Side-chain swaps in a minibinder against an Fe-S metabolism associated protein

The target is an Fe-S metabolism associated domain-containing protein from Actinomycetes: MTVLPHDPSSDTPHLPEALLELVQDLADLSPTERMDLLTELADELPPPPPQLAGDPGFERVEECQSPVNVLAQVRDETVSMHVEAPPSATATRALAAILREGVDGEPVAAVLALPADLPLRLGLEGTVSPLRLGGMAGMLARVQRQVRTATR

The starting binder has 65 residues in two helices: MMTLEEILEFAQERLERKEKEYARFKEKVKEQGLDHKQYNSMFEGYEDQIFQLEMLIAEVKKALQ

Modelled complex:
């Protein structure tokens, strides 16, 4: 994954290359194809590693109607992101997987720079409900807070 | 290692960018007729990001006195 170069004229936030590619892919897809891609992303969301089972740092995302928990950890200025979500929560799992593409393995500075309205920049408004996009925003906010706390 | 002056400059630049991002997001919500309540988490996200930068700036300025 390659982070795009800083744009010196930019009021535009920097997004990881993987997210920019995803946005482009989604824009070229039909509504049915978008749902298929989201289903695939949801299926590919990994569970947390076993050693993190029950970790007290997992935080419930209250904005999600499904029981979703997130944990962000920092090692060597690099963020890891883990998500607990029920297998049946397809849309929420897809959005969590997308968020992980922009967070997991990325530098602290890049994660903290992500725009708070990231879910509205993905072109998913016709495919995913405002409620679920709000849940994704809740995930991001908690990840960013956990990252800030871990770097104090 | 950044000096306090460098941290201040970085934080002030980041704050300015975040304020512009938030202003554009508010305009997007208004222009597209989006339901403010359904996107509340994004408003709260920006408010927190800006607050954290304002607190960093205040802390650094105090240390520079």
């Amino acid at each position: 994954m390659t982070v795009l170069p800083h744009d010196p004229s930019s009021d535009t936030p920097h997004l990881p290359e993987a997210l920019l590619e995803l946005v482009q892919d989604l824009a070229d897809l039909s509504p049915t194809e978008r749902m298929d891609l989201l289903t695939e992303l949801a299926d590919e969301l990994p569970p947390p590693p076993p050693q993190l089972a029950g970790d007290p740092g997992f935080e419930r995302v209250e904005e999600c109607q499904s029981p979703v928990n997130v944990l962000a950890q920092v090692r060597d200025e690099t963020v890891s992101m883990h998500v607990e979500a029920p297998p049946s929560a397809t849309a929420t799992r897809a959005l969590a997987a997308i968020l992980r593409e922009g967070v997991d393995g990325e530098p602290v500075a890049a994660v903290l720079a992500l725009p708070a309205d990231l879910p509205l920049r993905l072109g998913l408004e016709g495919t995913v409900s405002p409620l679920r996009l709000g849940g994704m925003a809740g995930m991001l906010a908690r990840v960013q807070r956990q990252v800030r706390t871990a770097t104090r | 290692m950044m000096t306090l002056e460098e941290i201040l400059e970085f934080a002030q630049e980041r704050l300015e960018r975040k304020e512009k991002e938030y202003a554009r997001f508010k305009e997007k919500v208004k222009e597209q007729g989006l339901d403010h309540k359904q996107y509340n988490s994004m408003f709260e996200g920006y408010e927190d990001q800006i607050f954290q930068l304002e607190m960093l700036i205040a802390e650094v300025k105090k240390a520079l006195q």

The site centres on target residues A113 to L120, which offer exposed backbone, nonpolar side chains and the acidic D117. Nearby target helices add P130, A137, Q144 and R148. All structures and effects described here come from computational prediction, and real binding may differ. Residues belong to the binder unless marked as the target's.

The first variant is E21->D + R24->K + Y39->H. E21 rests on target P13, R24 pairs with target D11, and Y39 lies against target L120 and P130. It is a poorer predicted binder than the start. The model cannot place it reliably, perhaps because histidine suits that nonpolar patch less well.

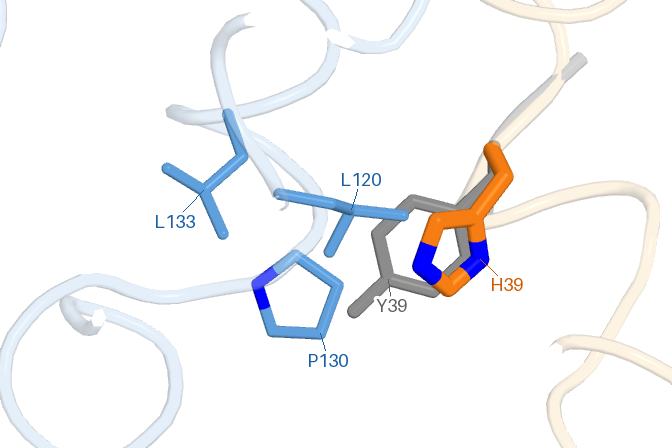
Y39->H overlaid on the earlier pose, with the old side chain gray, the new orange, and target L120, P130 and L133 blue. Only one of the repeated predictions is pictured each time, with dashes for its possible hydrogen bonds; the text goes by what most predictions agree on, which may be fewer bonds.

M1->S + R24->S changes a terminal residue with no steady contact and the arginine that forms a salt bridge and backbone hydrogen bond with target D11. The predicted gain is large, making this the best design so far. Neither serine holds a contact, so the link to target D11 appears dispensable, though the contacts do not explain the gain.

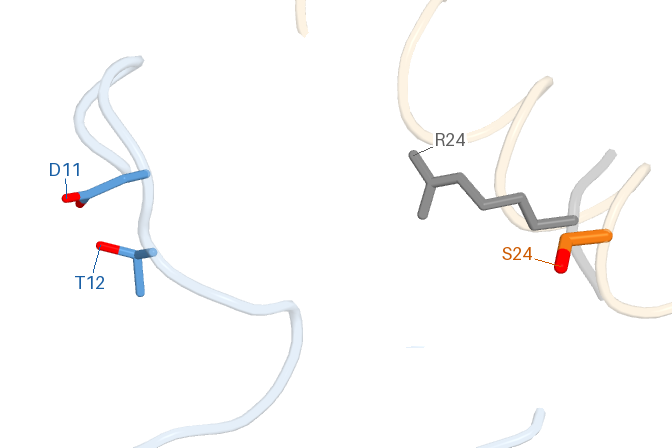
R24->S beside target D11 and T12.

With both serines kept, E13->L + Q38->M + Q49->F follows. E13 is free of the target, Q38 touches target P130, and Q49 rests on target A116 while hydrogen bonding to target Q144 and the L114 backbone. This variant is predicted to bind far worse. No clear pose emerges, plausibly because phenylalanine cannot make those bonds.

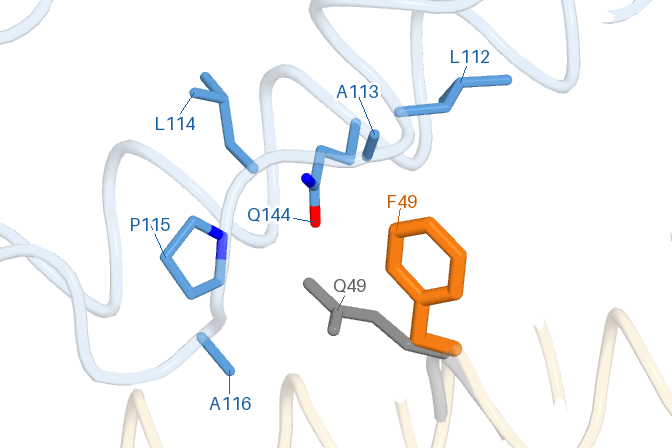
Q49->F overlaid on the earlier pose, near target L114, A116 and Q144.

F25->H + Q38->I + Y46->H alters Q38 and two rings. F25 covers target D117 and L120, while Y46 lies along target P115 to D117 and hydrogen bonds to that aspartate. By the model, binding is much less likely. Placement is uncertain, and the smaller, more polar rings may cover this stretch poorly.

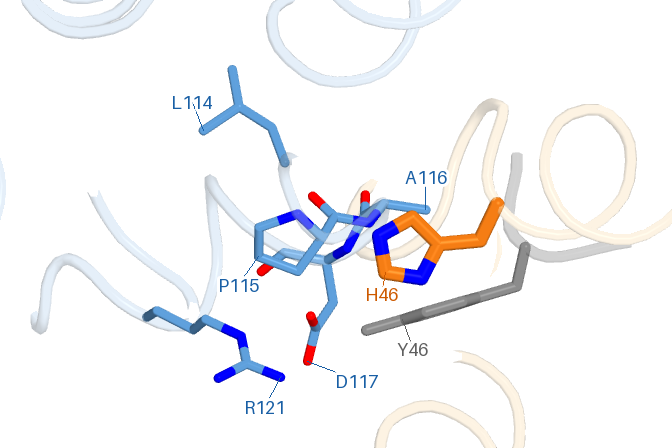
Y46->H overlaid on the earlier pose, along target P115, A116 and D117.

In Q52->A + E59->R, the glutamine leans on target R148 and the glutamate has no steady partner. The pair is predicted to weaken binding greatly. There is no dependable pose to explain why, though added positive charge may be unwelcome near the target's arginines.

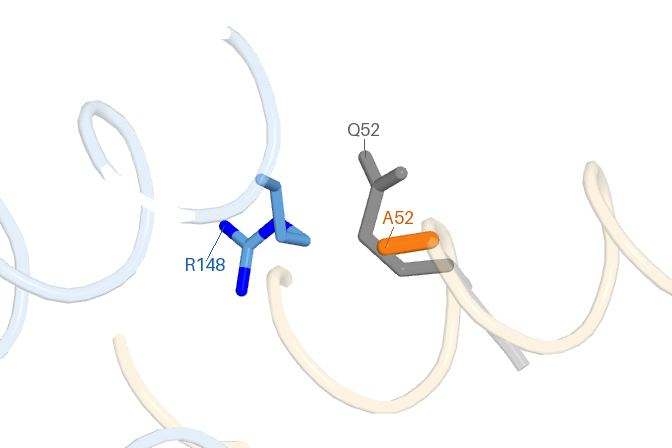
Q52->A beside target R148.

F10->L + K18->R + Y46->W changes the noncontacting F10, the tyrosine on target D117, and K18, which hydrogen bonds to the backbone of target A113 and L114. The result is a predicted loss. The binder shifts, with L10 on target L4, R18 on target P13, and E21 paired with target R121. W46 keeps the packing, but the hydrogen bonds from positions 18 and 46 disappear, a likely cost.

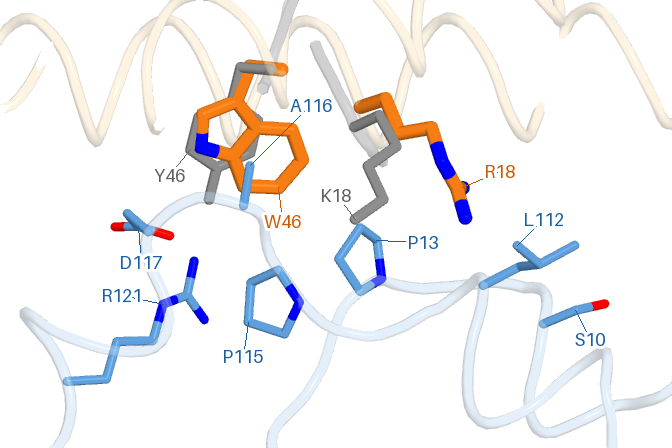
Y46->W and K18->R with target P13, P115, A116 and D117.

Y39->I + Q49->K + Q52->D replaces the ring on target L120 and P130, the amide bonded to target L114 and Q144, and the neighbour of target R148. It is a much poorer predicted binder. It finds no settled position, possibly because lysine cannot accept hydrogen bonds as glutamine does and isoleucine lacks the ring's reach.

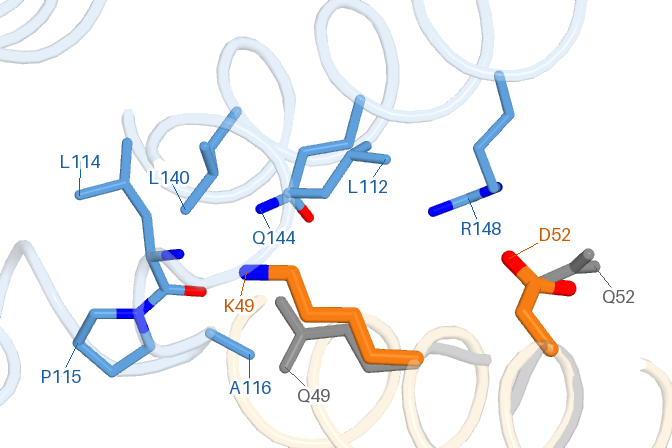
Q49->K and Q52->D overlaid on the earlier pose, near target L114, Q144 and R148.

M42->I + Q49->M + Q52->M changes the same glutamines and M42, which nestles among target A116, D117, P119, L120, L133 and A137. A large predicted loss follows, with no reliable pose. Branched isoleucine may fit this hollow less well than flexible methionine, and position 49 again loses its amide.

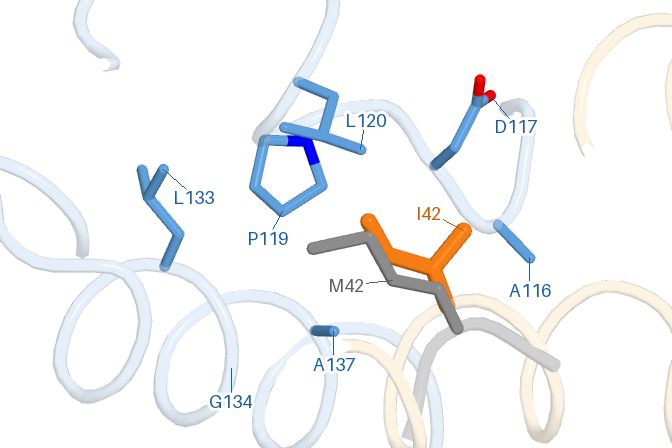
M42->I overlaid on the earlier pose, among target P119, L120, L133 and A137.

In E13->D + L34->F + Y39->H, both L34 and Y39 touch target L120, while E13 has no partner. The variant is far less likely to bind, by the model. Its placement is unresolved, but disturbed packing around target L120 is a possible cause.

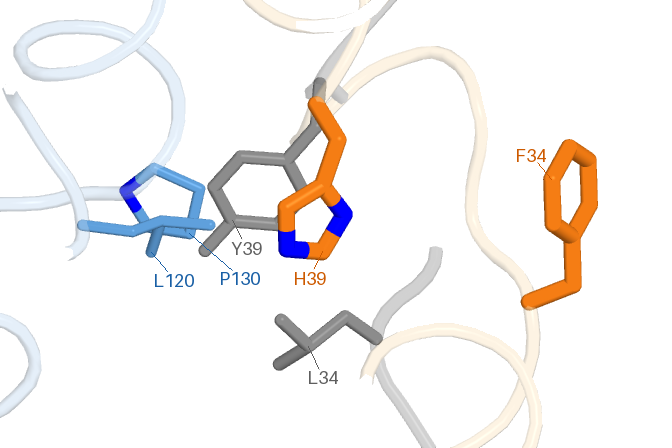
Y39->H and L34->F overlaid on the earlier pose, beside target L120 and P130.

F10->W + R14->M + R17->I alters the first helix, where of these three only R14 reaches the target, grazing its A113. This is predicted to bind better and becomes the best design so far. M14 settles against target A113, I17 brushes target H14, and W10 stays free. The nonpolar contact of M14 may help, although no swap is tested alone.

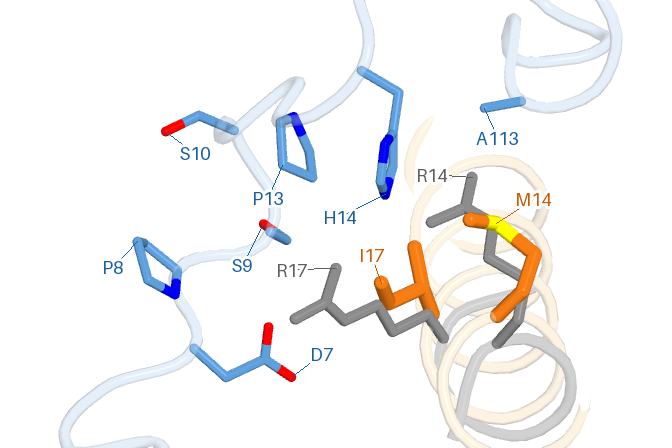
R14->M and R17->I near target P13, H14 and A113.

On that background comes S41->A + Q52->A + E59->R. S41 sits against target G134, Q52 against target R148, and E59 has no lasting contact. Binding is predicted to weaken sharply. A41 meets target E63 and A137, A52 still touches target R148, M14 reaches target H6, and Q49 leaves target A116. Both variants carrying E59->R fare badly, casting suspicion on that charge reversal.

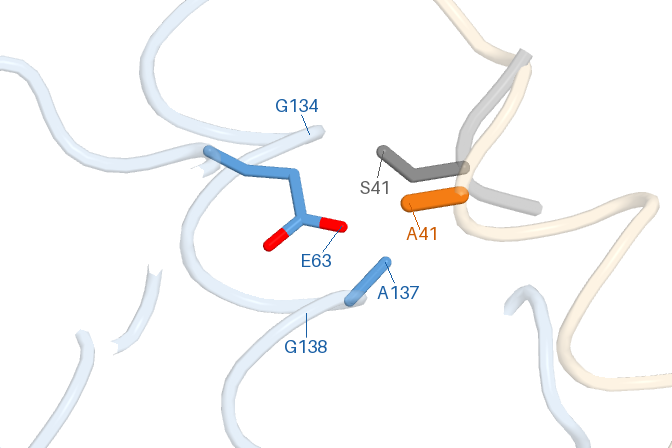
S41->A among target E63, G134, A137 and G138.

Q32->E + S41->A combines the same serine swap with one at Q32, which skims target E125. It too is a far poorer predicted binder. E32 has no steady contact, A41 touches target E63, and Q52 gains a hydrogen bond to target R152. Repulsion between E32 and target E125 could contribute.

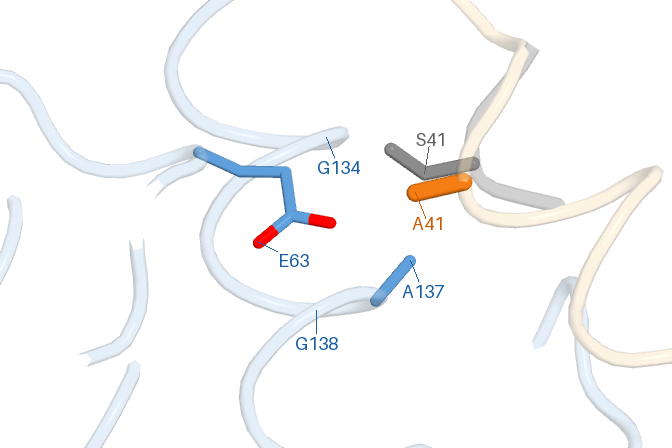
S41->A with target E63, G134 and A137.

S41->A + Q52->A + M55->D changes the neighbours of target G134 and R148, plus the noncontacting M55. It is predicted to strengthen binding and is carried forward. Both alanines keep those contacts, Q49 leaves target A116, and D55 forms a salt bridge with target R152. Since the same alanines fare badly alongside E59->R, the difference probably lies in charge, with this end of the helix favouring acids.

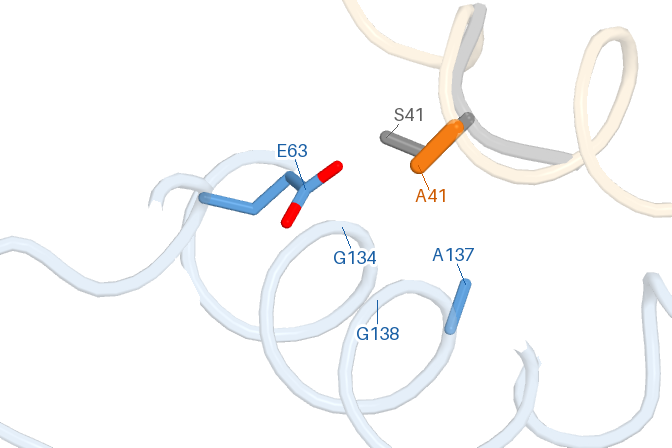
S41->A near target G134, A137 and G138.

F25->Y + Q38->N + E59->Y involves the ring on target D117 and L120, the glutamine on target P130, and the free E59. It is predicted to bind worse than the best design so far. The old contacts persist, N38 adds target L131, and K28 pairs with target D117. However, A41 moves from target G134 to E63 and A137, and M42 loses target L133, suggesting a less well seated helix.

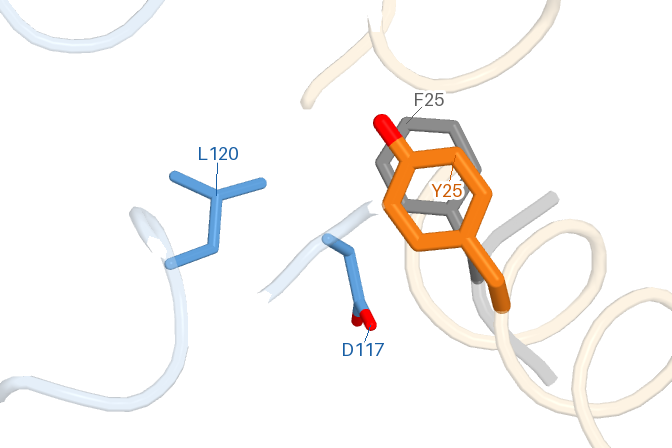
F25->Y beside target D117 and L120.

K18->R + Q38->E + Y39->H changes the lysine on the target backbone and both residues touching target P130. The outcome is a predicted loss. R18 bonds to target A113 and touches target P115 but gives up target L114. E38 keeps its contact, H39 only grazes target L120, and A41 adds target E63 and A137. The lost bond and thinner packing may both matter.

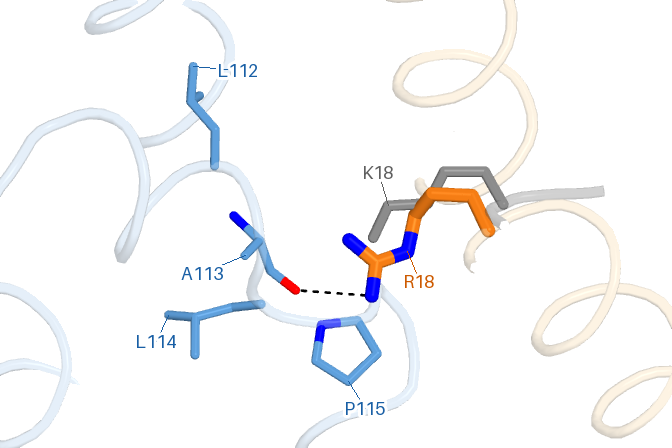
K18->R beside target A113, L114 and P115.

In E21->Y + F25->G, the glutamate lightly contacts target P115 and R121, and the phenylalanine covers target D117 and L120. The model makes binding much less likely and yields no trustworthy pose. Glycine removes the ring and may also loosen the helix.

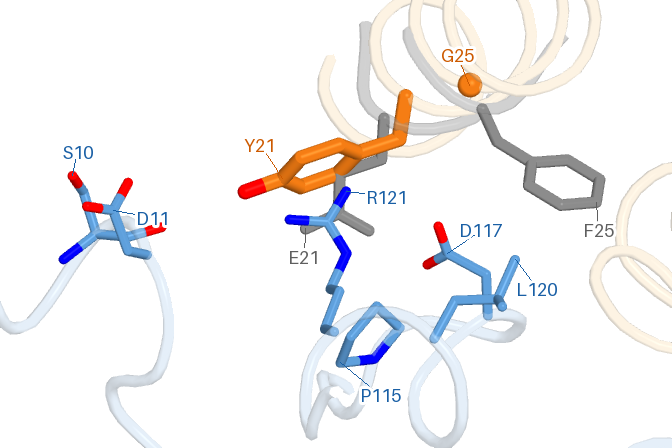
E21->Y and F25->G overlaid on the earlier pose, near target P115, D117, L120 and R121.

The overall best carries M1->S + F10->W + R14->M + R17->I + R24->S + S41->A + Q52->A + M55->D. It is a far better predicted binder than the start, with a confidently modelled interface: SMTLEEILEWAQEMLEIKEKEYASFKEKVKEQGLDHKQYNAMFEGYEDQIFALEDLIAEVKKALQ

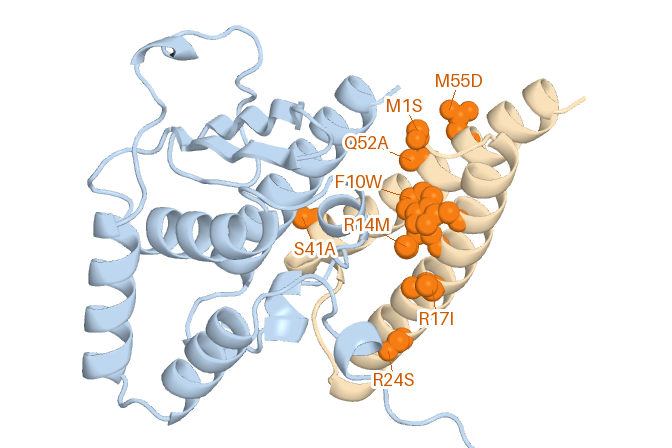
The final complex, with the target pale blue, the binder pale orange and the changed side chains as orange spheres.

The predictions favour a nonpolar core over target P115 to L120, with flexible methionine at 42 and aromatic rings at F25, Y39 and Y46. Around it they favour hydrogen bonds from K18, Y46 and Q49, with Q38 against target P130. The improved variants add methionine at 14, small residues at 24, 41 and 52, and an acid at 55 facing target R152, though these arrive in groups. Swaps to avoid, on similarly grouped evidence, are histidine in place of the core rings, glycine at 25, arginine at 18 or 59, an acid at 32, and loss of the Q49 amide.